Tuning a minibinder against a 4Fe-4S dicluster domain-containing protein

The starting design is a 72-residue minibinder that lays two helices against its target, a 4Fe-4S dicluster domain-containing protein.

Target: MTMQQGFYFDQTVCTRCCTCIVACKDWHDVPAGPASYLRIKTVEKGVYPEVSVHHMFLSCYHCAEPVCVAACPAEAITKRSTDGIVVVDRDACLGKDSCGGACLDLCPYDAPQFGAEPDAKMQKCDFCIDRLEENKNPICVDACPFYALDAGPVEELRTRHGGAREVEGFNPDKVDPSLVVKPRIDTRGLKVQKIVTAPRPTQ

Starting binder: GKDEKIEFILERLRVALKLYLKFKKNKSERLVKRIKKFMKKTMKEFEKYEDEYEPSDEQLEIVRKIREILRQ

Backbone model:
Amino acid sequence: MTMQQGFYFDQTVCTRCCTCIVACKDWHDVPAGPASYLRIKTVEKGVYPEVSVHHMFLSCYHCAEPVCVAACPAEAITKRSTDGIVVVDRDACLGKDSCGGACLDLCPYDAPQFGAEPDAKMQKCDFCIDRLEENKNPICVDACPFYALDAGPVEELRTRHGGAREVEGFNPDKVDPSLVVKPRIDTRGLKVQKIVTAPRPTQ
Amino acid sequence: GKDEKIEFILERLRVALKLYLKFKKNKSERLVKRIKKFMKKTMKEFEKYEDEYEPSDEQLEIVRKIREILRQ
């Protein structure tokens, strides 16, 4: 029986402090530069004094219908049958200059990342498999000082937290991302004024 | 070599067509738009080498279908 791992994100308590991003880069030894496994997307709505700000946690959501797996010409990206985690075999990865980076181009969340080096190999959130094997949460979950993140089997997250799949700043598309979100509600119907994602995804 | 690079470009077009048809059928308009952008980028790469390579009949049919899609 497959226990699809996923994330919960609480949009009501996230402050965009980026502690999760720093912790993730540190845990995975991601060098300074353009590659980042995590991002925060911010949607600013309204005009002072009637404003609403909505932050969204962006990562790989280990989709049930992963376009990145289908897109890889070297079959370097696979979805694990036991826990649903989508992983890249960096030895099998051809490198961005050789293959054109189809996985990044086709991912609706820009989750695949490439460093600045020539012919960079793809890297992305792997659900901190090394920590999972020790019955630990992903480092981003443990690092969040506002407790905005949780991780585990996605059906258990839905039972524990409830939540929505589509919220301000996020659309699940037909790839079935393994994510549950507690939305920040804009009851006033304010108009979107600005959208910023930090750090910006690699190109 | 160049033949290997062109074969990877053609494989990317084949995969893009497959994904386009899947997500067009299930009305995933955001993904379809993203796939069409990828198709356009990849066709430009293919066209750089087109005179130096003879695609198979199957590959040519894929290229023709993608050109039709991008004209829409």

Every structure and binding effect here is computed and would need checking by experiment.

Helix 1 runs past target Leu94, Cys99, Ala71 and Val67, and the following turn rests on target Lys174. Helix 2 covers target Ala102, Leu106 and Pro108, forming salt bridges with target Asp105, Asp110 and Asp173. Each round makes swaps in the parent, the best binder so far.

1. Problem: What happens to affinity when p.Phe8Ile is introduced into helix 1? Solution: Predicted affinity rises sharply. Phe8 packs on target Leu94, whereas Ile8 only grazes target Leu94, Ser98 and Cys99. A smaller side chain may let the helix settle better, though the contacts hardly explain so large a gain. This variant becomes the parent.

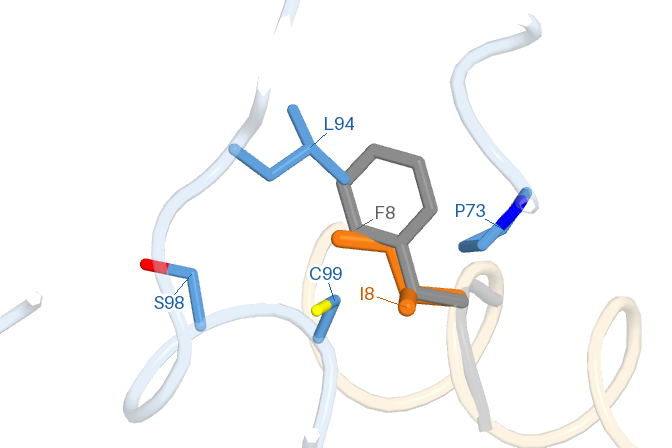
p.Phe8Ile near target Leu94, Ser98 and Cys99, with the old side chain gray, the new one orange and target residues blue. Here and below, any dashes link polar atoms that lie close in one sampled model; some don't hold up in repeat predictions, and the text doesn't count them.

2. Problem: Does p.Ser28Gln, in the loop, bind better or worse than the parent? Solution: Worse; predicted binding drops. Gln28 keeps serine's contact with target Lys174 and adds hydrogen bonds to the target backbone at Asp173 and Lys174. However, binder Lys22 loses its salt bridge to target Glu65, and binder Phe23 leaves target Lys174 and Val175. The longer side chain may displace its neighbours.

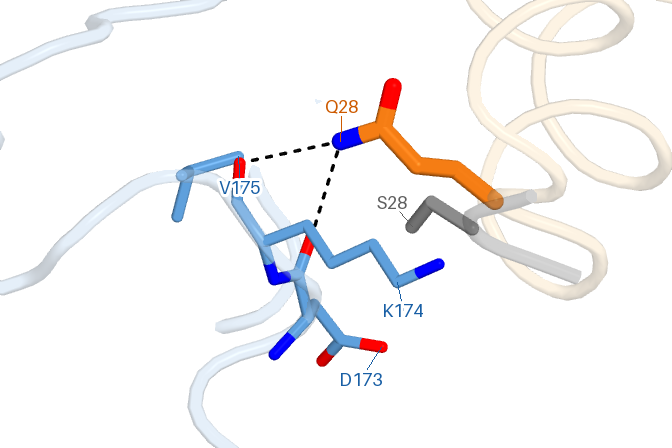
p.Ser28Gln beside target Asp173, Lys174 and Val175.

3. Problem: Would you keep or drop p.Lys5Gln, in helix 1? Solution: Either way; modelled binding barely shifts. Neither side chain makes lasting contact with the target, so the charge seems dispensable. The parent stays.

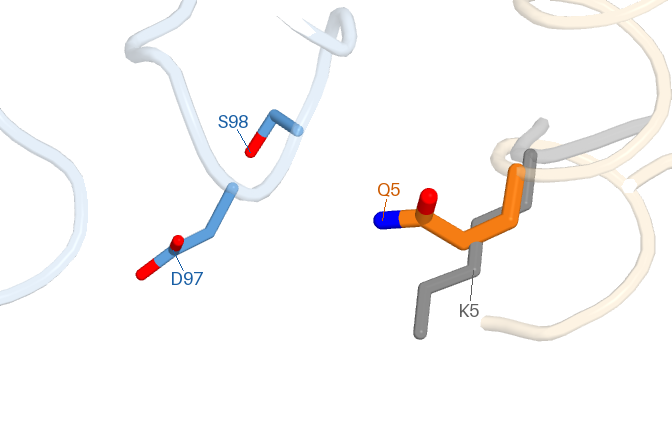
p.Lys5Gln near target Asp97 and Ser98.

4. Problem: How does affinity respond to p.Arg12Gln in helix 1 with p.Lys41Met in helix 2? Solution: Predicted affinity falls steeply. Gln12 retains arginine's hydrogen bond to the target Cys99 backbone but packs on target Ala102 instead of Cys99. Met41 gives up lysine's salt bridge to target Asp105 and hydrogen bond to the target Gly100 backbone. Losing positive charge probably hurts, but the swaps cannot be judged separately.

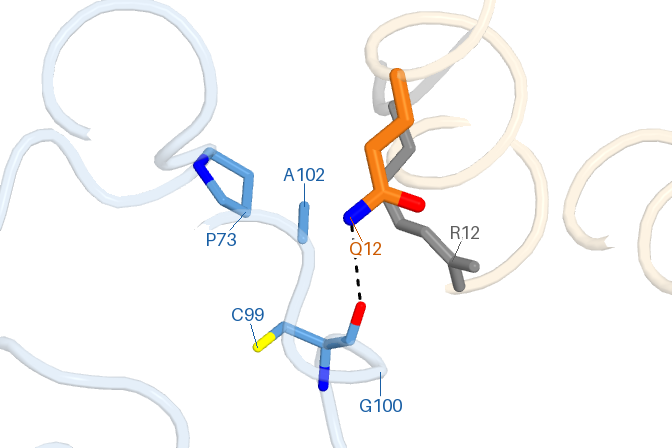
p.Arg12Gln among target Pro73, Cys99, Gly100 and Ala102.

5. Problem: Is a variant with p.Leu19Val in helix 1 and p.Arg34Tyr in helix 2 better or worse? Solution: Far worse, by prediction. It has no reliable docked position. In the parent, Leu19 rests on target Ala70 and Ala71, while Arg34 pairs with target Asp110 and hydrogen-bonds to the target backbone at Leu104, Asp105 and Cys107. Valine is shorter and tyrosine lacks the charge, so either could be responsible.

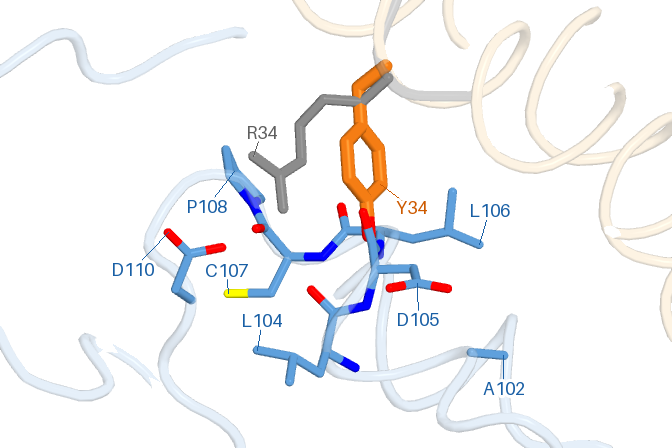
p.Arg34Tyr laid onto the parent's pose, near target Asp105, Cys107 and Asp110.

6. Problem: Would you keep or drop the loop swap p.Ser56Thr? Solution: Either way; expected binding is about the same. Both residues stay clear of the target, and the parent is retained.

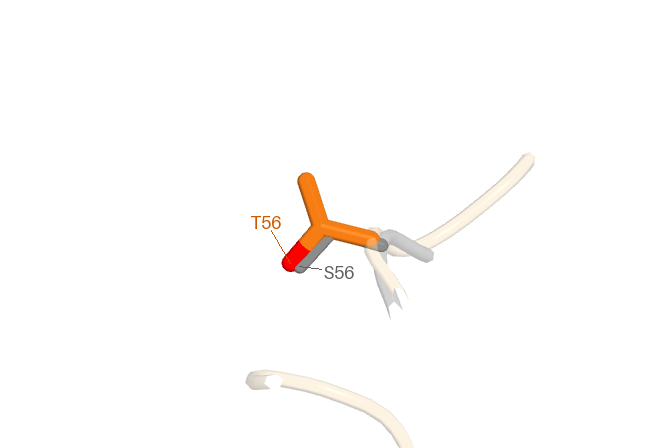
p.Ser56Thr, with no target residue close enough to draw.

7. Problem: What happens when helix 1 receives p.Ile8Phe and p.Arg12Glu? Solution: Computed affinity falls sharply. The binder docks differently: Phe8 meets target Pro199, while Glu12 abandons target Cys99 for Val22, Ala32 and a salt bridge with Lys25. Glutamate cannot donate arginine's hydrogen bond, which may matter, but this pair also undoes the swap from round 1.

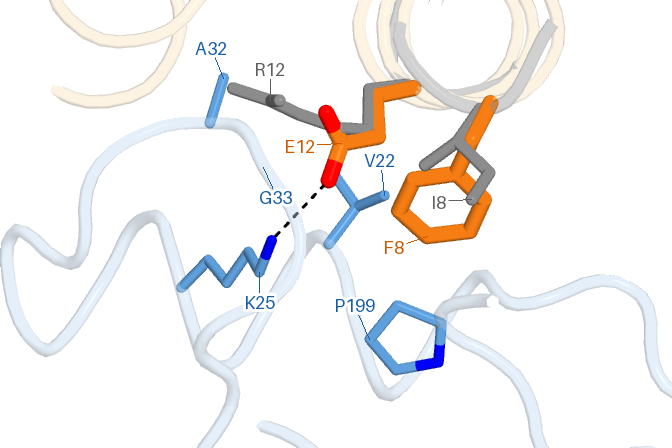
p.Arg12Glu and p.Ile8Phe near target Val22, Lys25, Ala32 and Pro199, with the old binder laid onto the new pose.

8. Problem: Does p.Asn26Glu in helix 1 with p.Lys41Glu in helix 2 bind better or worse? Solution: Much worse; predicted binding drops heavily. Position 26 keeps its backbone hydrogen bond to target Lys174, but Glu41 replaces lysine's bonds with a negative charge beside target Asp105, suggesting repulsion. Binder Phe23 also loses target Val175, and binder Arg30 loses target Asn171.

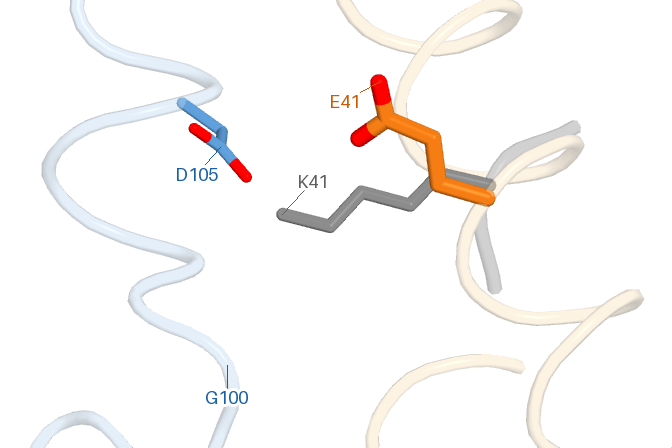
p.Lys41Glu beside target Gly100 and Asp105.

9. Problem: Would you keep or drop p.Arg30Ala, in helix 2? Solution: Either way; modelled binding hardly moves. Arginine's salt bridge to target Asp173 and packing on target Asn171 disappear. Binder Ser28 gains a hydrogen bond to that aspartate, perhaps compensating. The parent keeps Arg30.

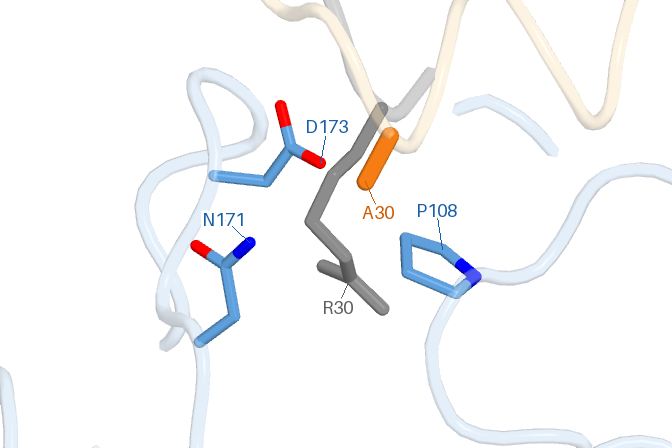
p.Arg30Ala near target Pro108, Asn171 and Asp173.

10. Problem: What does p.Lys41Glu do to affinity by itself? Solution: Predicted affinity falls. Again the bonds to target Gly100 and Asp105 give way to neighbouring like charges. The loss is smaller than in round 8, suggesting that Glu26 added to the damage there.

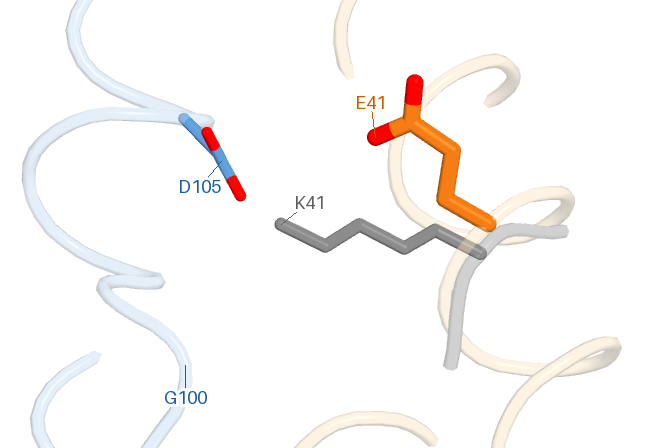
p.Lys41Glu with target Gly100 and Asp105.

11. Problem: Does p.Phe23Ser, in helix 1, bind better or worse? Solution: Far worse; expected binding drops steeply. The ring packs against target Val67, Lys174 and Val175, while serine holds on to none of them. This largely nonpolar patch appears to need a bulky partner.

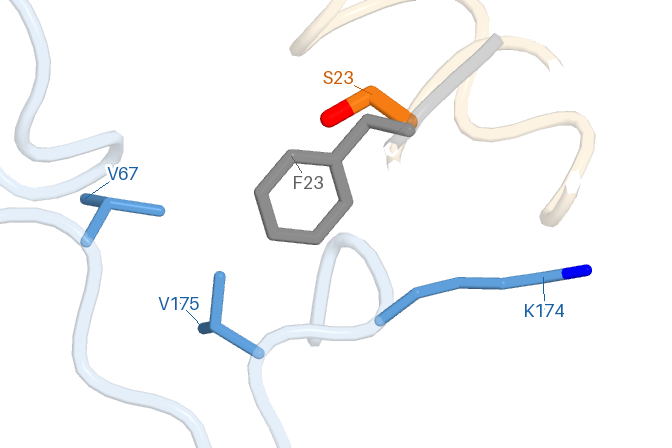
p.Phe23Ser facing target Val67, Lys174 and Val175.

12. Problem: Would you keep or drop p.Glu11Leu with p.Arg12Trp, both in helix 1? Solution: Drop it; predicted binding suffers. Leu11 touches target Pro73 as glutamate does. Trp12 spreads over target Cys99, Gly100 and Ala102, and the backbone hydrogen bond moves from target Cys99 to Ala71. Binder Val15 shifts from target Ala71 to Ala70 and binder Leu19 gains target Val67, but binder Ile35 loses target Leu106. The added bulk may unseat the helices.

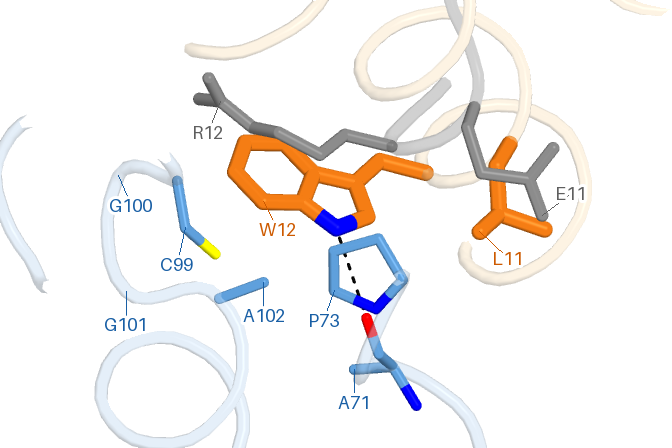
p.Arg12Trp and p.Glu11Leu near target Ala71, Pro73, Cys99 and Ala102.

13. Problem: What happens to affinity with p.Leu31Phe in helix 2? Solution: Computed affinity falls sharply. Leu31 lightly touches target Val67, Leu106, Pro108, Asp173 and Val175, while the variant cannot be placed with confidence. Leucine probably occupies a hollow too tight for a ring.

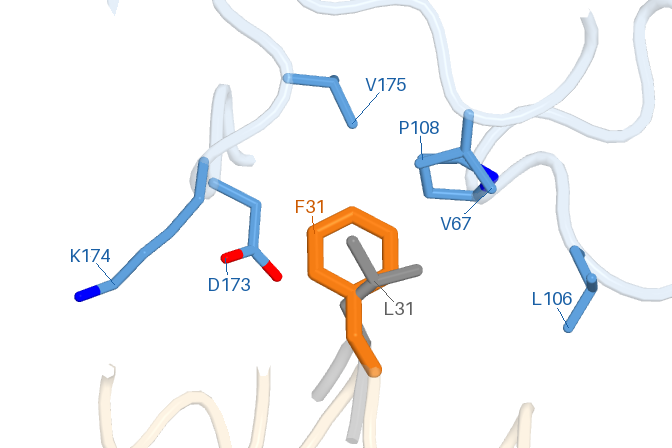
p.Leu31Phe amid target Val67, Leu106, Pro108 and Val175.

14. Problem: Does p.Phe23Tyr in helix 1 with p.Phe38His in helix 2 bind better or worse? Solution: Better; predicted binding improves. His38 preserves the packing on target Ala102, Asp105 and Leu106 and adds a hydrogen bond to Asp105. Tyr23 retains only target Lys174, and binder Lys22 loses its salt bridge, while binder Arg12 gains target Pro73. The new hydrogen bond may help, though neither swap is tested alone. Both enter the parent.

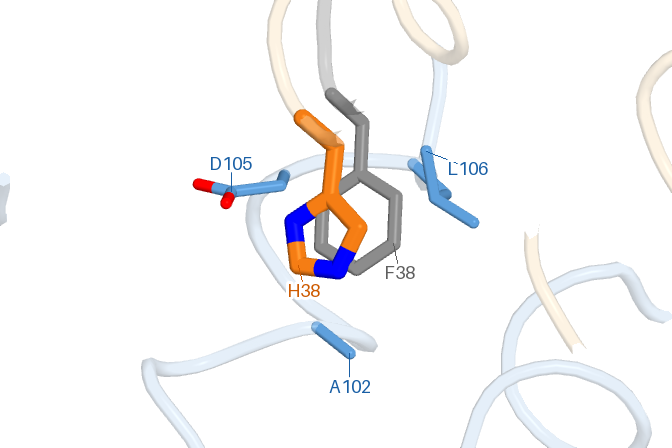
p.Phe38His against target Ala102, Asp105 and Leu106.

15. Problem: Would you keep or drop p.Asn26Leu, in helix 1? Solution: Either way; modelled binding holds roughly steady. Leu26 still packs on target Lys174 but loses the backbone hydrogen bond. Binder Tyr23 reaches target Val67 and binder Arg30 bonds to the target Pro108 backbone, possibly offsetting the loss. Asn26 stays.

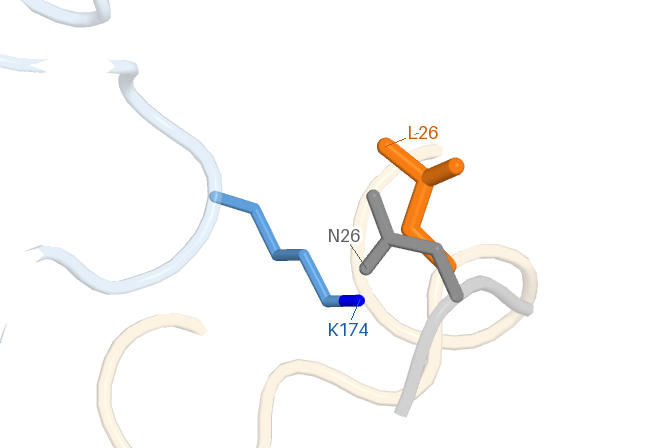
p.Asn26Leu beside target Lys174.

16. Problem: What happens to affinity when p.Val15Lys is introduced into helix 1? Solution: Predicted affinity rises. Valine packs only on target Ala71, whereas lysine extends along target Ala71, Cys72 and Pro73 to form a salt bridge with Glu75. Its long stem and charged tip seem to suit a nonpolar surface with an acidic edge. Binder Ile8 gains target Pro73, binder Tyr23 gains target Val67, and binder Lys22 recovers target Glu65. The swap is kept.

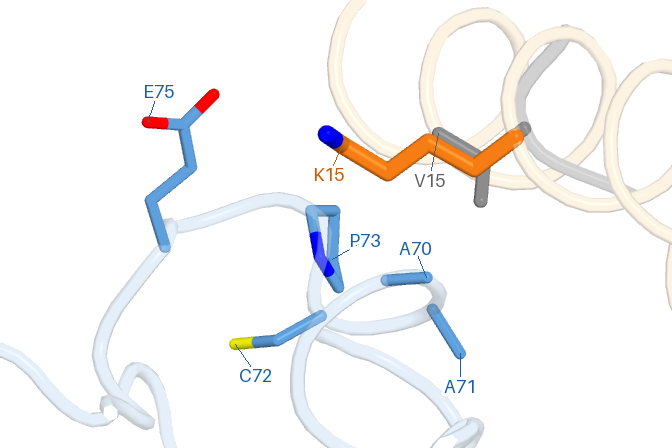
p.Val15Lys along target Ala71, Cys72, Pro73 and Glu75.

The best design overall carries p.Phe8Ile, p.Val15Lys, p.Phe23Tyr and p.Phe38His. It is predicted to bind far better than the starting design, with a confidently modelled interface.

Final binder: GKDEKIEIILERLRKALKLYLKYKKNKSERLVKRIKKHMKKTMKEFEKYEDEYEPSDEQLEIVRKIREILRQ

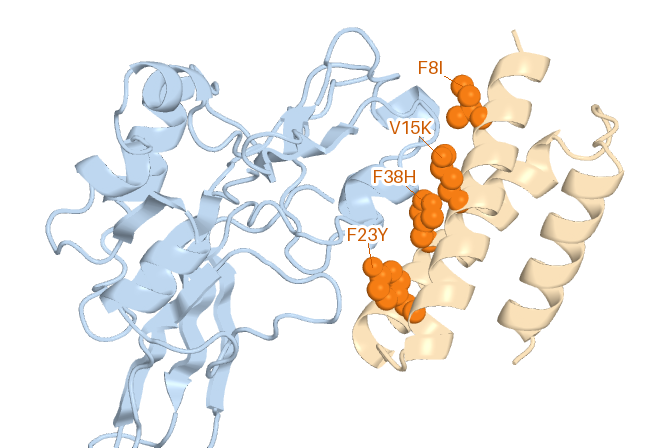
The final complex, with the target pale blue, the binder pale orange and side chains that differ from the start as orange spheres.

Against this target, the predictions favor nonpolar packing bordered by positive charges. On binder helix 1, they prefer isoleucine to phenylalanine at 8, lysine at 15 to reach target Glu75, and an aromatic ring at 23 against target Val67 and Lys174. On helix 2, they favor leucine at 31 and lysine at 41 facing target Asp105. His38 appears to suit that same aspartate, with the caveat that it arrives alongside Tyr23. Binder Arg12, Leu19 and Arg34 look worth preserving, although each is changed only in combination.

Binder positions 5, 30 and 56 tolerate the swaps tried, and 26 accepts leucine. The predictions discourage negative charge near target Asp105, a small polar residue at binder position 23, and added bulk at 28 or 31.